# Fitting a minibinder to free methionine-R-sulfoxide reductase

The surface this minibinder covered on bacterial free methionine-R-sulfoxide reductase was mostly loops, surrounding a pocket of aromatic and acidic side chains. All structures and binding effects described here were computed, and none was tested experimentally.

Target sequence: MDATSRSASSRPYADIAARLTTSGDRASRMQAVVDALWDALHDKGVSWVGFYLHEGADELTLGPRRDKPACSPIGLHGACGKAFLSRQPLVVRDVAELGANYIACDPRDRSEVVIPVFDERGRCWGVLDVDSHEVGAFDERDVQGLRAVLAAAGL

Starting binder, 63 residues: QQKPEDIEDDMDEEDRKTYERVRKAAEAGDEEVLSNLSELERLWYEHYLMVVKAFENGFDITR

This is the structural model for those sequences.
Amino acid sequence: MDATSRSASSRPYADIAARLTTSGDRASRMQAVVDALWDALHDKGVSWVGFYLHEGADELTLGPRRDKPACSPIGLHGACGKAFLSRQPLVVRDVAELGANYIACDPRDRSEVVIPVFDERGRCWGVLDVDSHEVGAFDERDVQGLRAVLAAAGL
Amino acid sequence: QQKPEDIEDDMDEEDRKTYERVRKAAEAGDEEVLSNLSELERLWYEHYLMVVKAFENGFDITR
């Protein structure tokens, strides 16, 4: 058995980024990021990929995503809300660490990484969220890889 | 106020049918169904119980 499938160093973020362009509107670029990440990573420990958007309320709304289940809108008390409010990436080793009031959209999810996204003026307009059914599936190498993928799509 | 059935809106069909079945059994107090859950049914039943408690405390499900 090969031990390479769970770590960030085994995930091909550079190859994923190479599939993306900065062409098209934001919605189509978000969809392209989600599709590229999902197609490459859903059999490498990733259970969900999606964007959540801030559109002026104390909540985030679901954007492009793969796959189900999902929920929308979501309040700001979860991992996506925390990353959005802090404007910093968040790596959640185990969702149990988020407290008793954190109830995930998918009860199978155990870990996640969330990357805030910004417009050209530096305003955070949402987050990219990536989940796993496994505890500890993500680390700072995934943060760097996901940032590279977002940058390749102009996000 | 949010209700436990509101979370069904964005599930795949297998998950939604399973969650709906266990939710309705729980709401009706159907102990025969609840004592004979499959693994998938137990996952969603336990989730339902957590969702009910969260909503009672004013928290949504989230990510």

The binder's tail, Phe59 to Arg63, ran along the target loops and ended in the pocket. Its fourth helix rested against target Ile103, Pro107 and Arg108, while its first helix met target Ala70.

## 1. His47 to Ile

With His47 changed to Ile, the binder was predicted to perform far below the starting design. The histidine, in helix 4, had rested against target Pro107. Its flat ring may suit proline better than a branched chain does, but the variant could not be placed reliably.

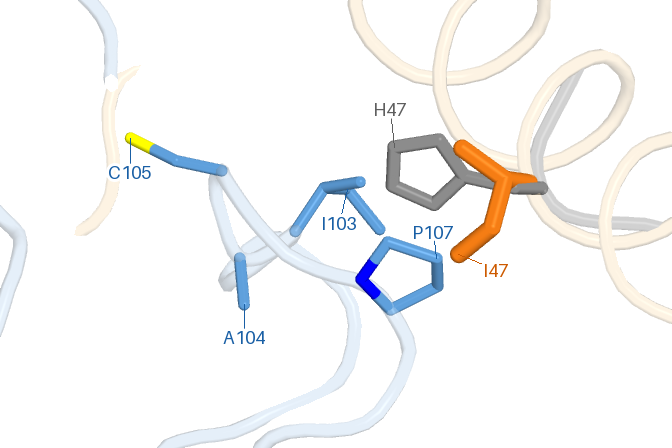
His47 (gray) to Ile (orange), overlaid on the earlier pose, with target Ile103, Ala104, Cys105 and Pro107 in blue. Each close-up shows one of several predicted models, with close polar atoms joined by dashes; the description keeps to bonds found in a majority of the models.

## 2. Arg63 to Val

The Arg63 to Val mutation was classed as lowering predicted affinity. The terminal arginine had formed salt bridges with target Asp109, Asp129 and Asp131 and lain against Trp48, Tyr52 and Cys105. Valine has neither that reach nor that charge, which may explain why no clear binding mode emerged.

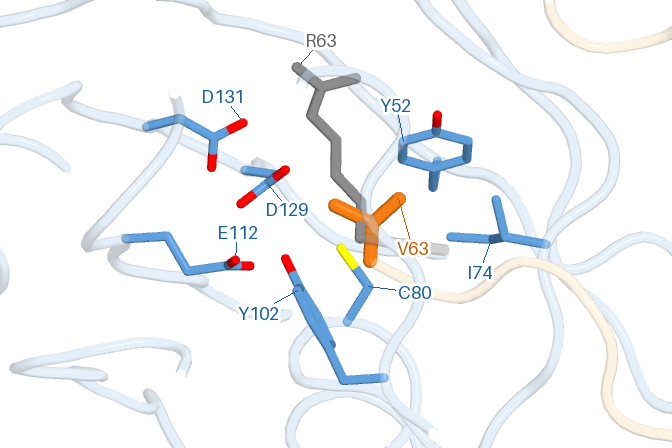
Arg63 to Val, with target Tyr52, Asp129 and Asp131.

## 3. Arg63 to Ile

Carrying Arg63 to Ile, the binder was expected to bind worse than the starting design, which remained the best so far. Its placement was again uncertain. A slightly larger hydrocarbon apparently could not replace a positive charge among the target's aspartates.

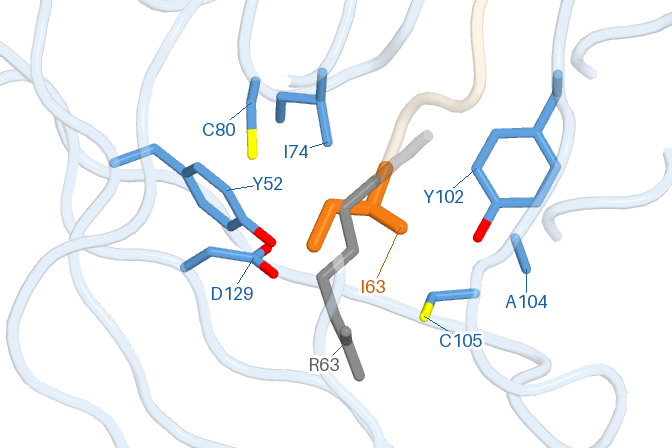
Arg63 to Ile, with target Tyr52, Cys105 and Asp129.

## 4. Asp10 to Gly

Changing Asp10 to Gly gave a binder predicted to outperform the start, and it became the best design so far. The aspartate, in helix 1, had a salt bridge to target Arg65 and hydrogen bonds to Ala70, whereas glycine only grazed target Pro69 through Cys71.

Elsewhere, binder Gln2 gained a hydrogen bond to target Pro73 and binder Asp12 a salt bridge to target Lys68, while some contacts with target Ile103 and Cys105 disappeared. Glycine's small size and flexibility may have let the region settle more comfortably.

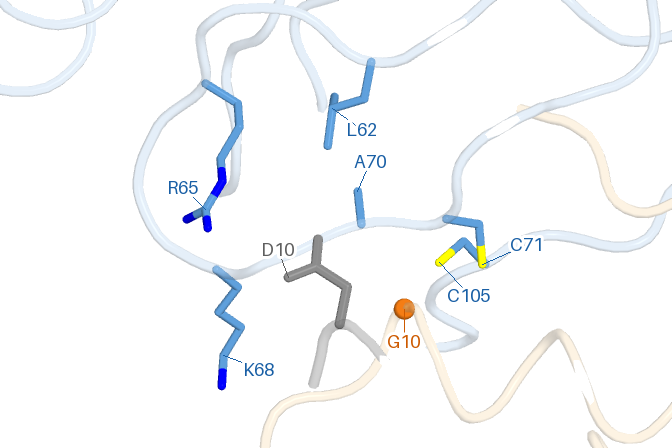
Asp10 to Gly, with target Arg65, Lys68 and Ala70.

## 5. Asp15 to Ala, Phe55 to Tyr, Phe59 to Val

Together, Asp15 to Ala, Phe55 to Tyr and Phe59 to Val sharply reduced computed affinity. Asp15, in helix 2, had paired with target Lys68 and Arg108. Phe55, in helix 4, had touched target Ile103, and the tail's Phe59 had met target His77 and Asn101. No dependable complex emerged, and no single mutation could be blamed.

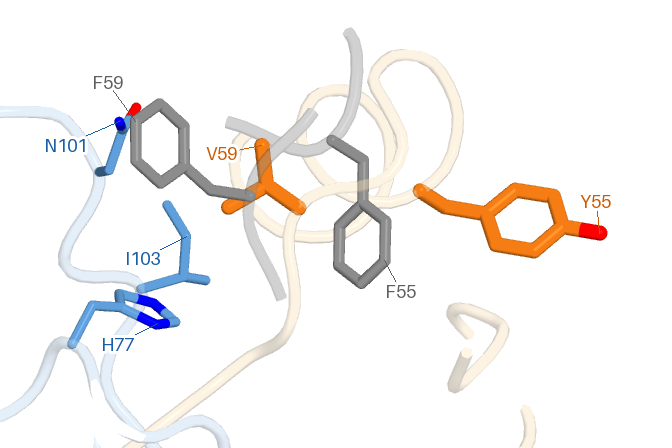
Phe59 to Val and Phe55 to Tyr, with target His77, Asn101 and Ile103.

## 6. Asp60 to Trp

With Asp60 to Trp, the binder was modeled as binding about like the best design so far, and the mutation was not kept. This tail position retained its backbone hydrogen bond to target His77 and added contacts with Glu59, Pro73, Ile74 and Gly75. Lost salt bridges to target Lys68, or the cost of fitting a bulky ring, may have offset those gains.

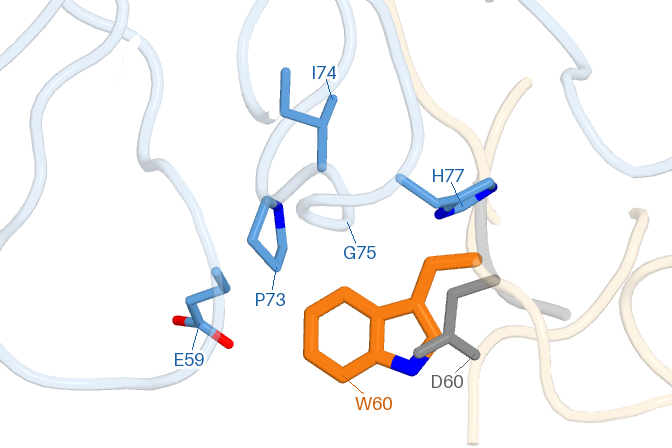
Asp60 to Trp, with target Glu59, Pro73, Ile74, Gly75 and His77.

## 7. Asp60 to Leu

The Asp60 to Leu variant outperformed the best design so far in the predictions and replaced it. Leucine kept the backbone bond to target His77 and settled against Ile74 and Gly75. Binder Ile61 gained contact with target Ile103 and Ala104, and binder Gly10 formed a backbone bond with target Ala70.

The salt bridges to target Lys68 vanished here too, so leucine's advantage over tryptophan may lie in a more compact nonpolar fit.

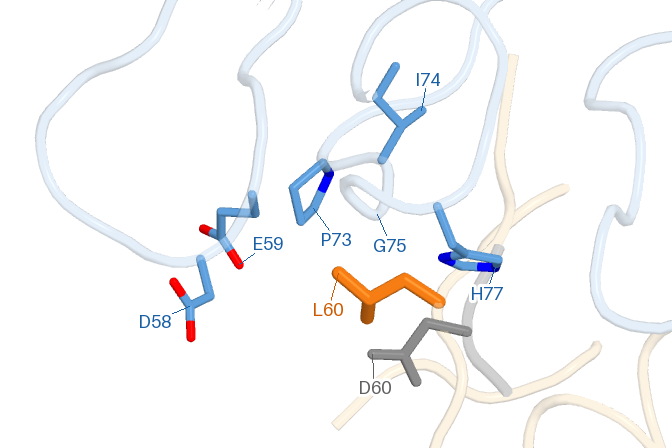
Asp60 to Leu, with target Ile74, Gly75 and His77.

## 8. Leu40 to Thr, Asn57 to Asp, Ile61 to Phe

The combination of Leu40 to Thr, Asn57 to Asp and Ile61 to Phe rated as a large loss of predicted affinity. The first two positions, in helix 4, had little or no target contact before or after. In the tail, Phe61 still met target Cys71 and Ile103 but lost Ala104 and Cys105. This step alone could not separate their effects.

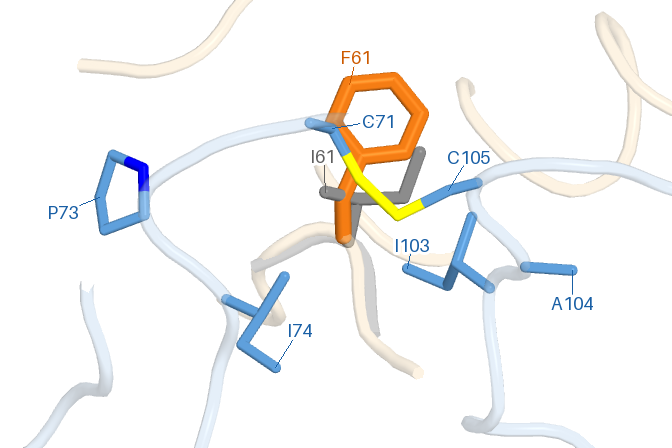
Ile61 to Phe, with target Cys71, Ile103, Ala104 and Cys105.

## 9. Gly10 to Asp

Carrying Gly10 to Asp, the binder was predicted to bind worse than the best design so far. The restored aspartate kept the backbone bond to target Ala70 and added contact with Ala70 and Cys71. As in step 4, more contact did not help, suggesting that this spot favors a small, uncharged residue.

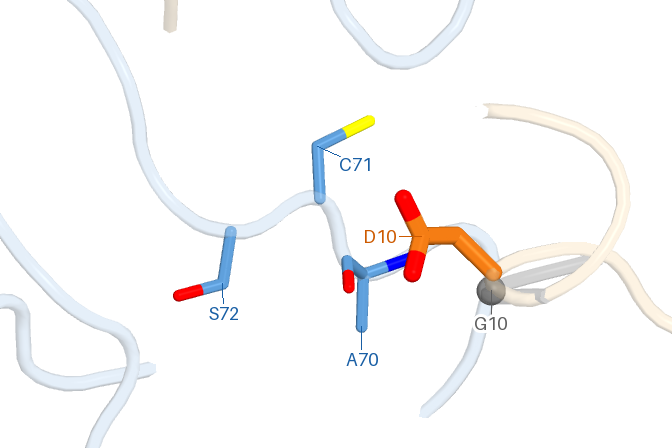
Gly10 to Asp, with target Ala70, Cys71 and Ser72.

## 10. Ile61 to Phe

Assessed alone, Ile61 to Phe was predicted to underperform the best design so far. The ring again gave up target Ala104 and Cys105, and its binder neighbors Leu60 and Thr62 lost hydrogen bonds to target His77 and Ile103, respectively. Its bulk may have displaced the tail. The drop was smaller than in step 8, suggesting that the other mutations there added to the cost.

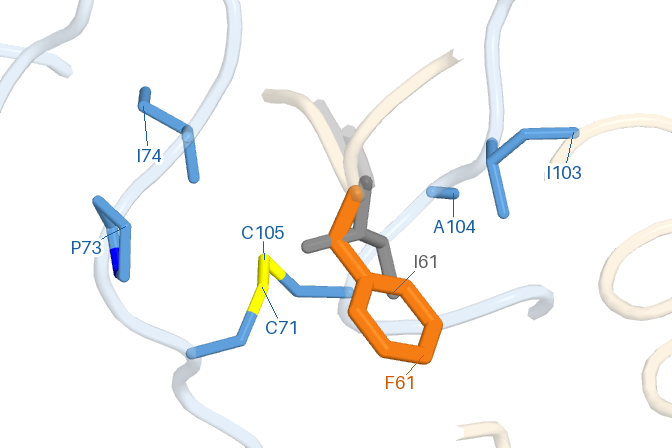
Ile61 to Phe, with target Cys71, Ile74, Ile103 and Cys105.

## 11. Gln2 to Arg, Phe59 to Arg, Leu60 to Tyr

The mutant with Gln2 to Arg, Phe59 to Arg and Leu60 to Tyr showed a steep fall in computed affinity. Near the binder's N-terminus, Arg2 touched target Pro73 without glutamine's hydrogen bond. In the tail, Arg59 hydrogen-bonded to target Asn101 but left His77, and Tyr60 lost target Ile74. Binder Asp15 also sat near target Asp106, a potentially repulsive pairing. Any of these could have contributed.

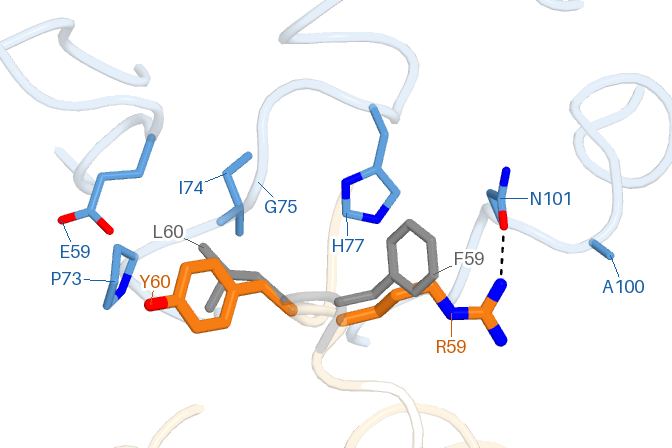
Leu60 to Tyr and Phe59 to Arg, with target Ile74, His77 and Asn101.

## 12. Arg63 to Phe

With Arg63 to Phe, the binder was expected to bind far worse than the best design so far. No trustworthy placement was found. A ring might seem suited to target Trp48 and Tyr52, but like valine and isoleucine, it cannot supply arginine's salt bridges to the pocket's aspartates.

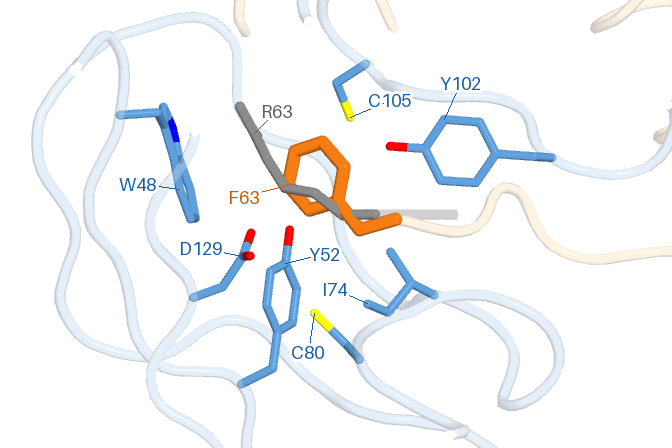
Arg63 to Phe, with target Trp48, Tyr52 and Asp129.

## 13. Ile61 to Leu

The Ile61 to Leu variant performed about like the best design so far in the modeling and was not retained. Leucine kept contact with target Cys71 and Ile103 but lost Ala104 and Cys105, and binder Gln2 and Leu60 lost their hydrogen bonds to the target. Several of these losses also occurred with phenylalanine, so the ring's size or shape seems the likelier problem in step 10.

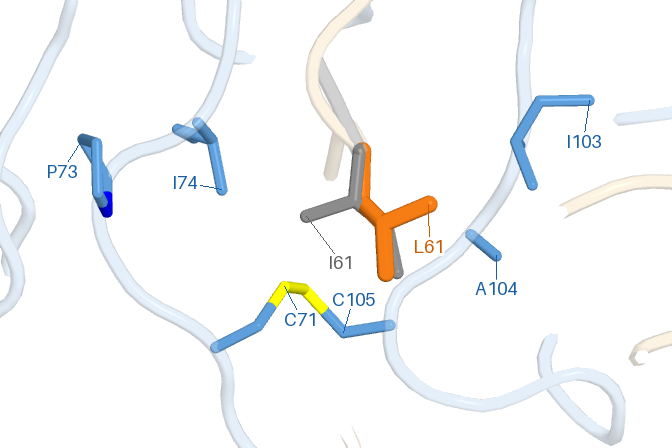
Ile61 to Leu, with target Cys71, Ile103, Ala104 and Cys105.

## 14. Gln2 to Tyr

Gln2 to Tyr was classed as greatly reducing predicted affinity. Glutamine had hydrogen-bonded to the backbone of target Pro73, whereas tyrosine merely brushed that loop. Binder Phe59 also lost target His77 and Asn101. Because the Gln2 bond disappeared harmlessly in step 13, its loss alone does not explain the drop.

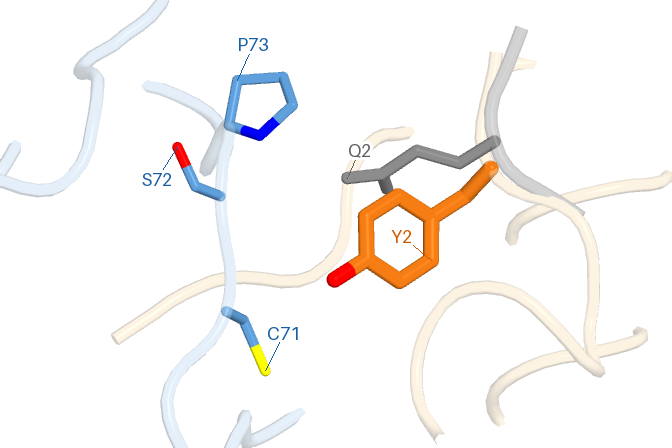
Gln2 to Tyr, with target Cys71, Ser72 and Pro73.

## 15. Glu8 to Phe, Ile61 to Phe, Thr62 to Tyr

Carrying Glu8 to Phe, Ile61 to Phe and Thr62 to Tyr, the binder was predicted to bind far worse than the best design so far, and its position was unresolved. Glu8, in helix 1, had made no lasting target contact. Thr62 had nestled among target Gly75, His77, Gly78 and Tyr102, with backbone bonds to Ile103 and Cys105. Adjacent rings at binder positions 61 and 62 may have overcrowded the site.

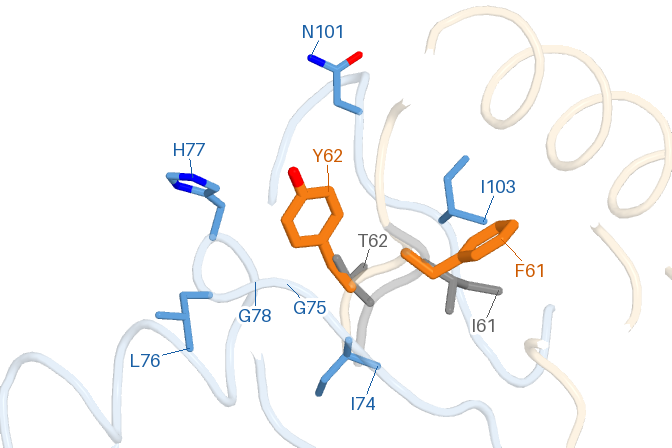
Thr62 to Tyr and Ile61 to Phe, with target Gly75, His77, Gly78 and Ile103.

## 16. Met11 to Tyr

Changing Met11 to Tyr left the binder far behind the best design so far in the predictions. The methionine, in the loop after helix 1, had only skimmed target Lys68 and Pro69. Tyrosine leaned more fully on target Pro69, while binder Gln2 lost its bond to target Pro73. These modest changes do not account for so large a decline.

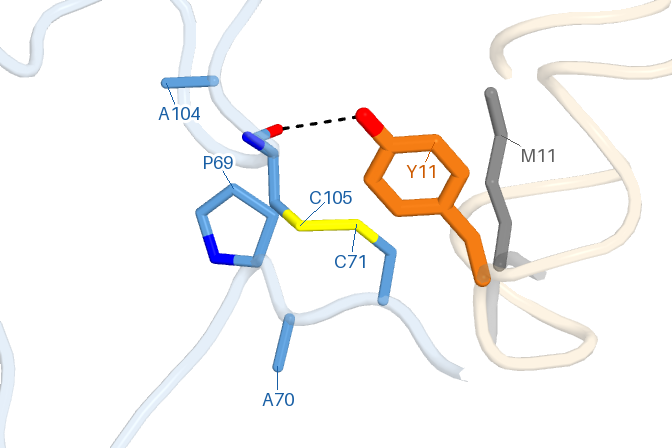
Met11 to Tyr, with the earlier binder overlaid on the new pose beside target Pro69, Ala70 and Cys71.

## 17. Leu43 to Tyr, Phe59 to Gln, Thr62 to Met

Leu43 to Tyr, Phe59 to Gln and Thr62 to Met together rated as a major loss of computed affinity. Leu43, in helix 4, had lain against target Pro107 and Arg108, and binder Phe59 against target His77 and Asn101. Methionine may be too long for threonine's niche, but without a reliable structure or separate variants, the cause stayed open.

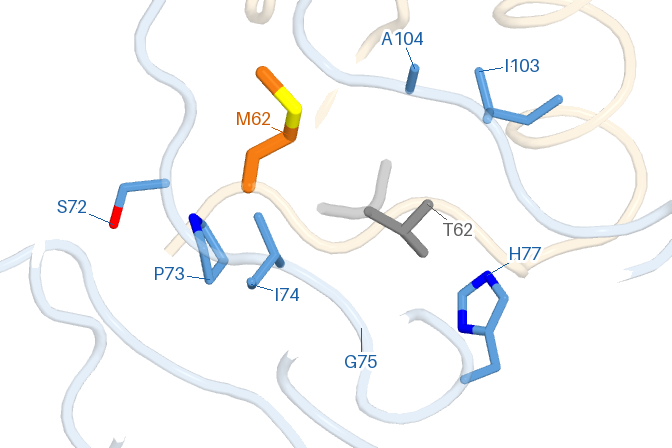
Thr62 to Met, overlaid on the earlier pose, with target Gly75, His77 and Ile103.

## 18. Asp15 to Asn, Leu43 to Gly, Thr62 to Ile

With Asp15 to Asn, Leu43 to Gly and Thr62 to Ile, the binder was expected to bind much more weakly than the best design so far. The mutations removed the charge that paired with target Arg108, a side chain covering target Pro107, and threonine's hydroxyl in the tail. Each could have mattered, and no convincing complex emerged.

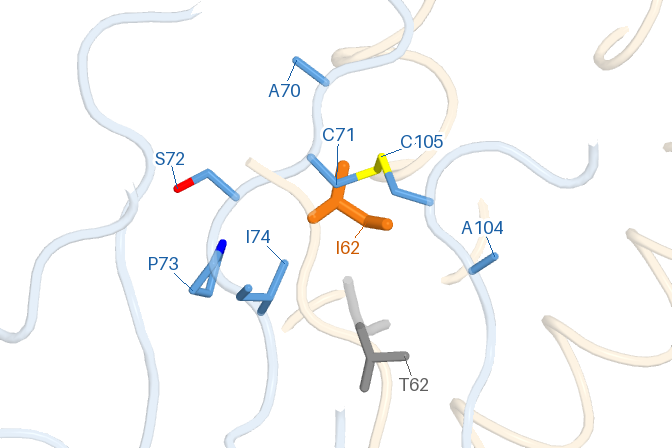
Thr62 to Ile, overlaid on the earlier pose, with target Cys71, Ile74 and Cys105.

## 19. Thr18 to Ala, Met50 to Lys, Phe59 to Leu

The variant with Thr18 to Ala, Met50 to Lys and Phe59 to Leu was predicted to outperform the best design so far, and all three mutations were kept. Position 18, in helix 2, still had no persistent target contact. Lys50, in helix 4, touched target Ile103 more lightly than methionine had, while the tail's Leu59 preserved contact with target His77 and Asn101.

Binder Asp12 and His47 gained contacts with target Lys68 and Ala104, respectively. A subtle repositioning may have helped, but no single mutation can take the credit.

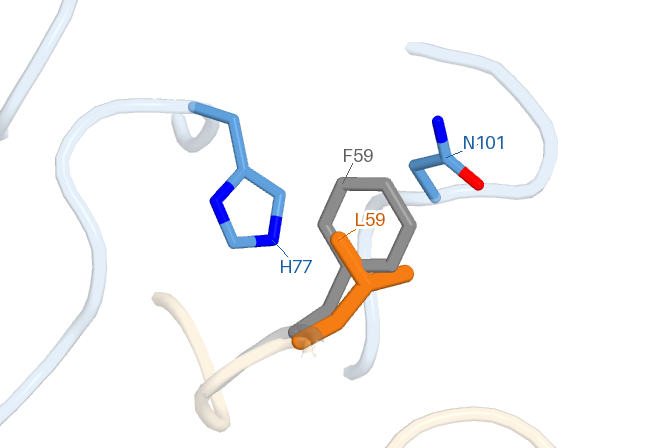
Phe59 to Leu, with target His77 and Asn101.

## What this target wants from a binder

The best design overall came from step 19 and combined Asp10 to Gly, Thr18 to Ala, Met50 to Lys, Phe59 to Leu and Asp60 to Leu. It was predicted to bind far better than the start, with a confidently modeled interface.

Final binder: QQKPEDIEDGMDEEDRKAYERVRKAAEAGDEEVLSNLSELERLWYEHYLKVVKAFENGLLITR

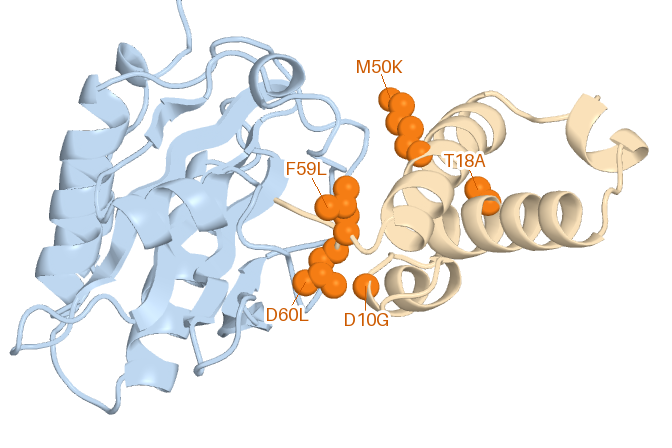
The final complex, with the target in pale blue, the binder in pale orange and side chains that differ from the start as orange spheres.

The predictions favor a tail ending in Arg63, whose long, positive side chain reaches target Asp109, Asp129 and Asp131. Every nonpolar replacement tried there fared worse. Just before it, they favor medium-sized nonpolar residues: leucine at binder position 60 and isoleucine or leucine at 61, with leucine also accommodated at 59. The small, polar Thr62 looks worth keeping, although it was only changed alongside other residues.

Beyond the tail, the models favor glycine at binder position 10 beside target Ala70, and histidine at 47 against target Pro107. Binder Asp15 and Leu43 supply charge pairing and nonpolar contact at target Arg108, though neither was tested alone. The predictions argue against tyrosine at binder positions 2 and 11 and phenylalanine at 61 and 63, and even the extra contacts of tryptophan at 60 brought no computed gain.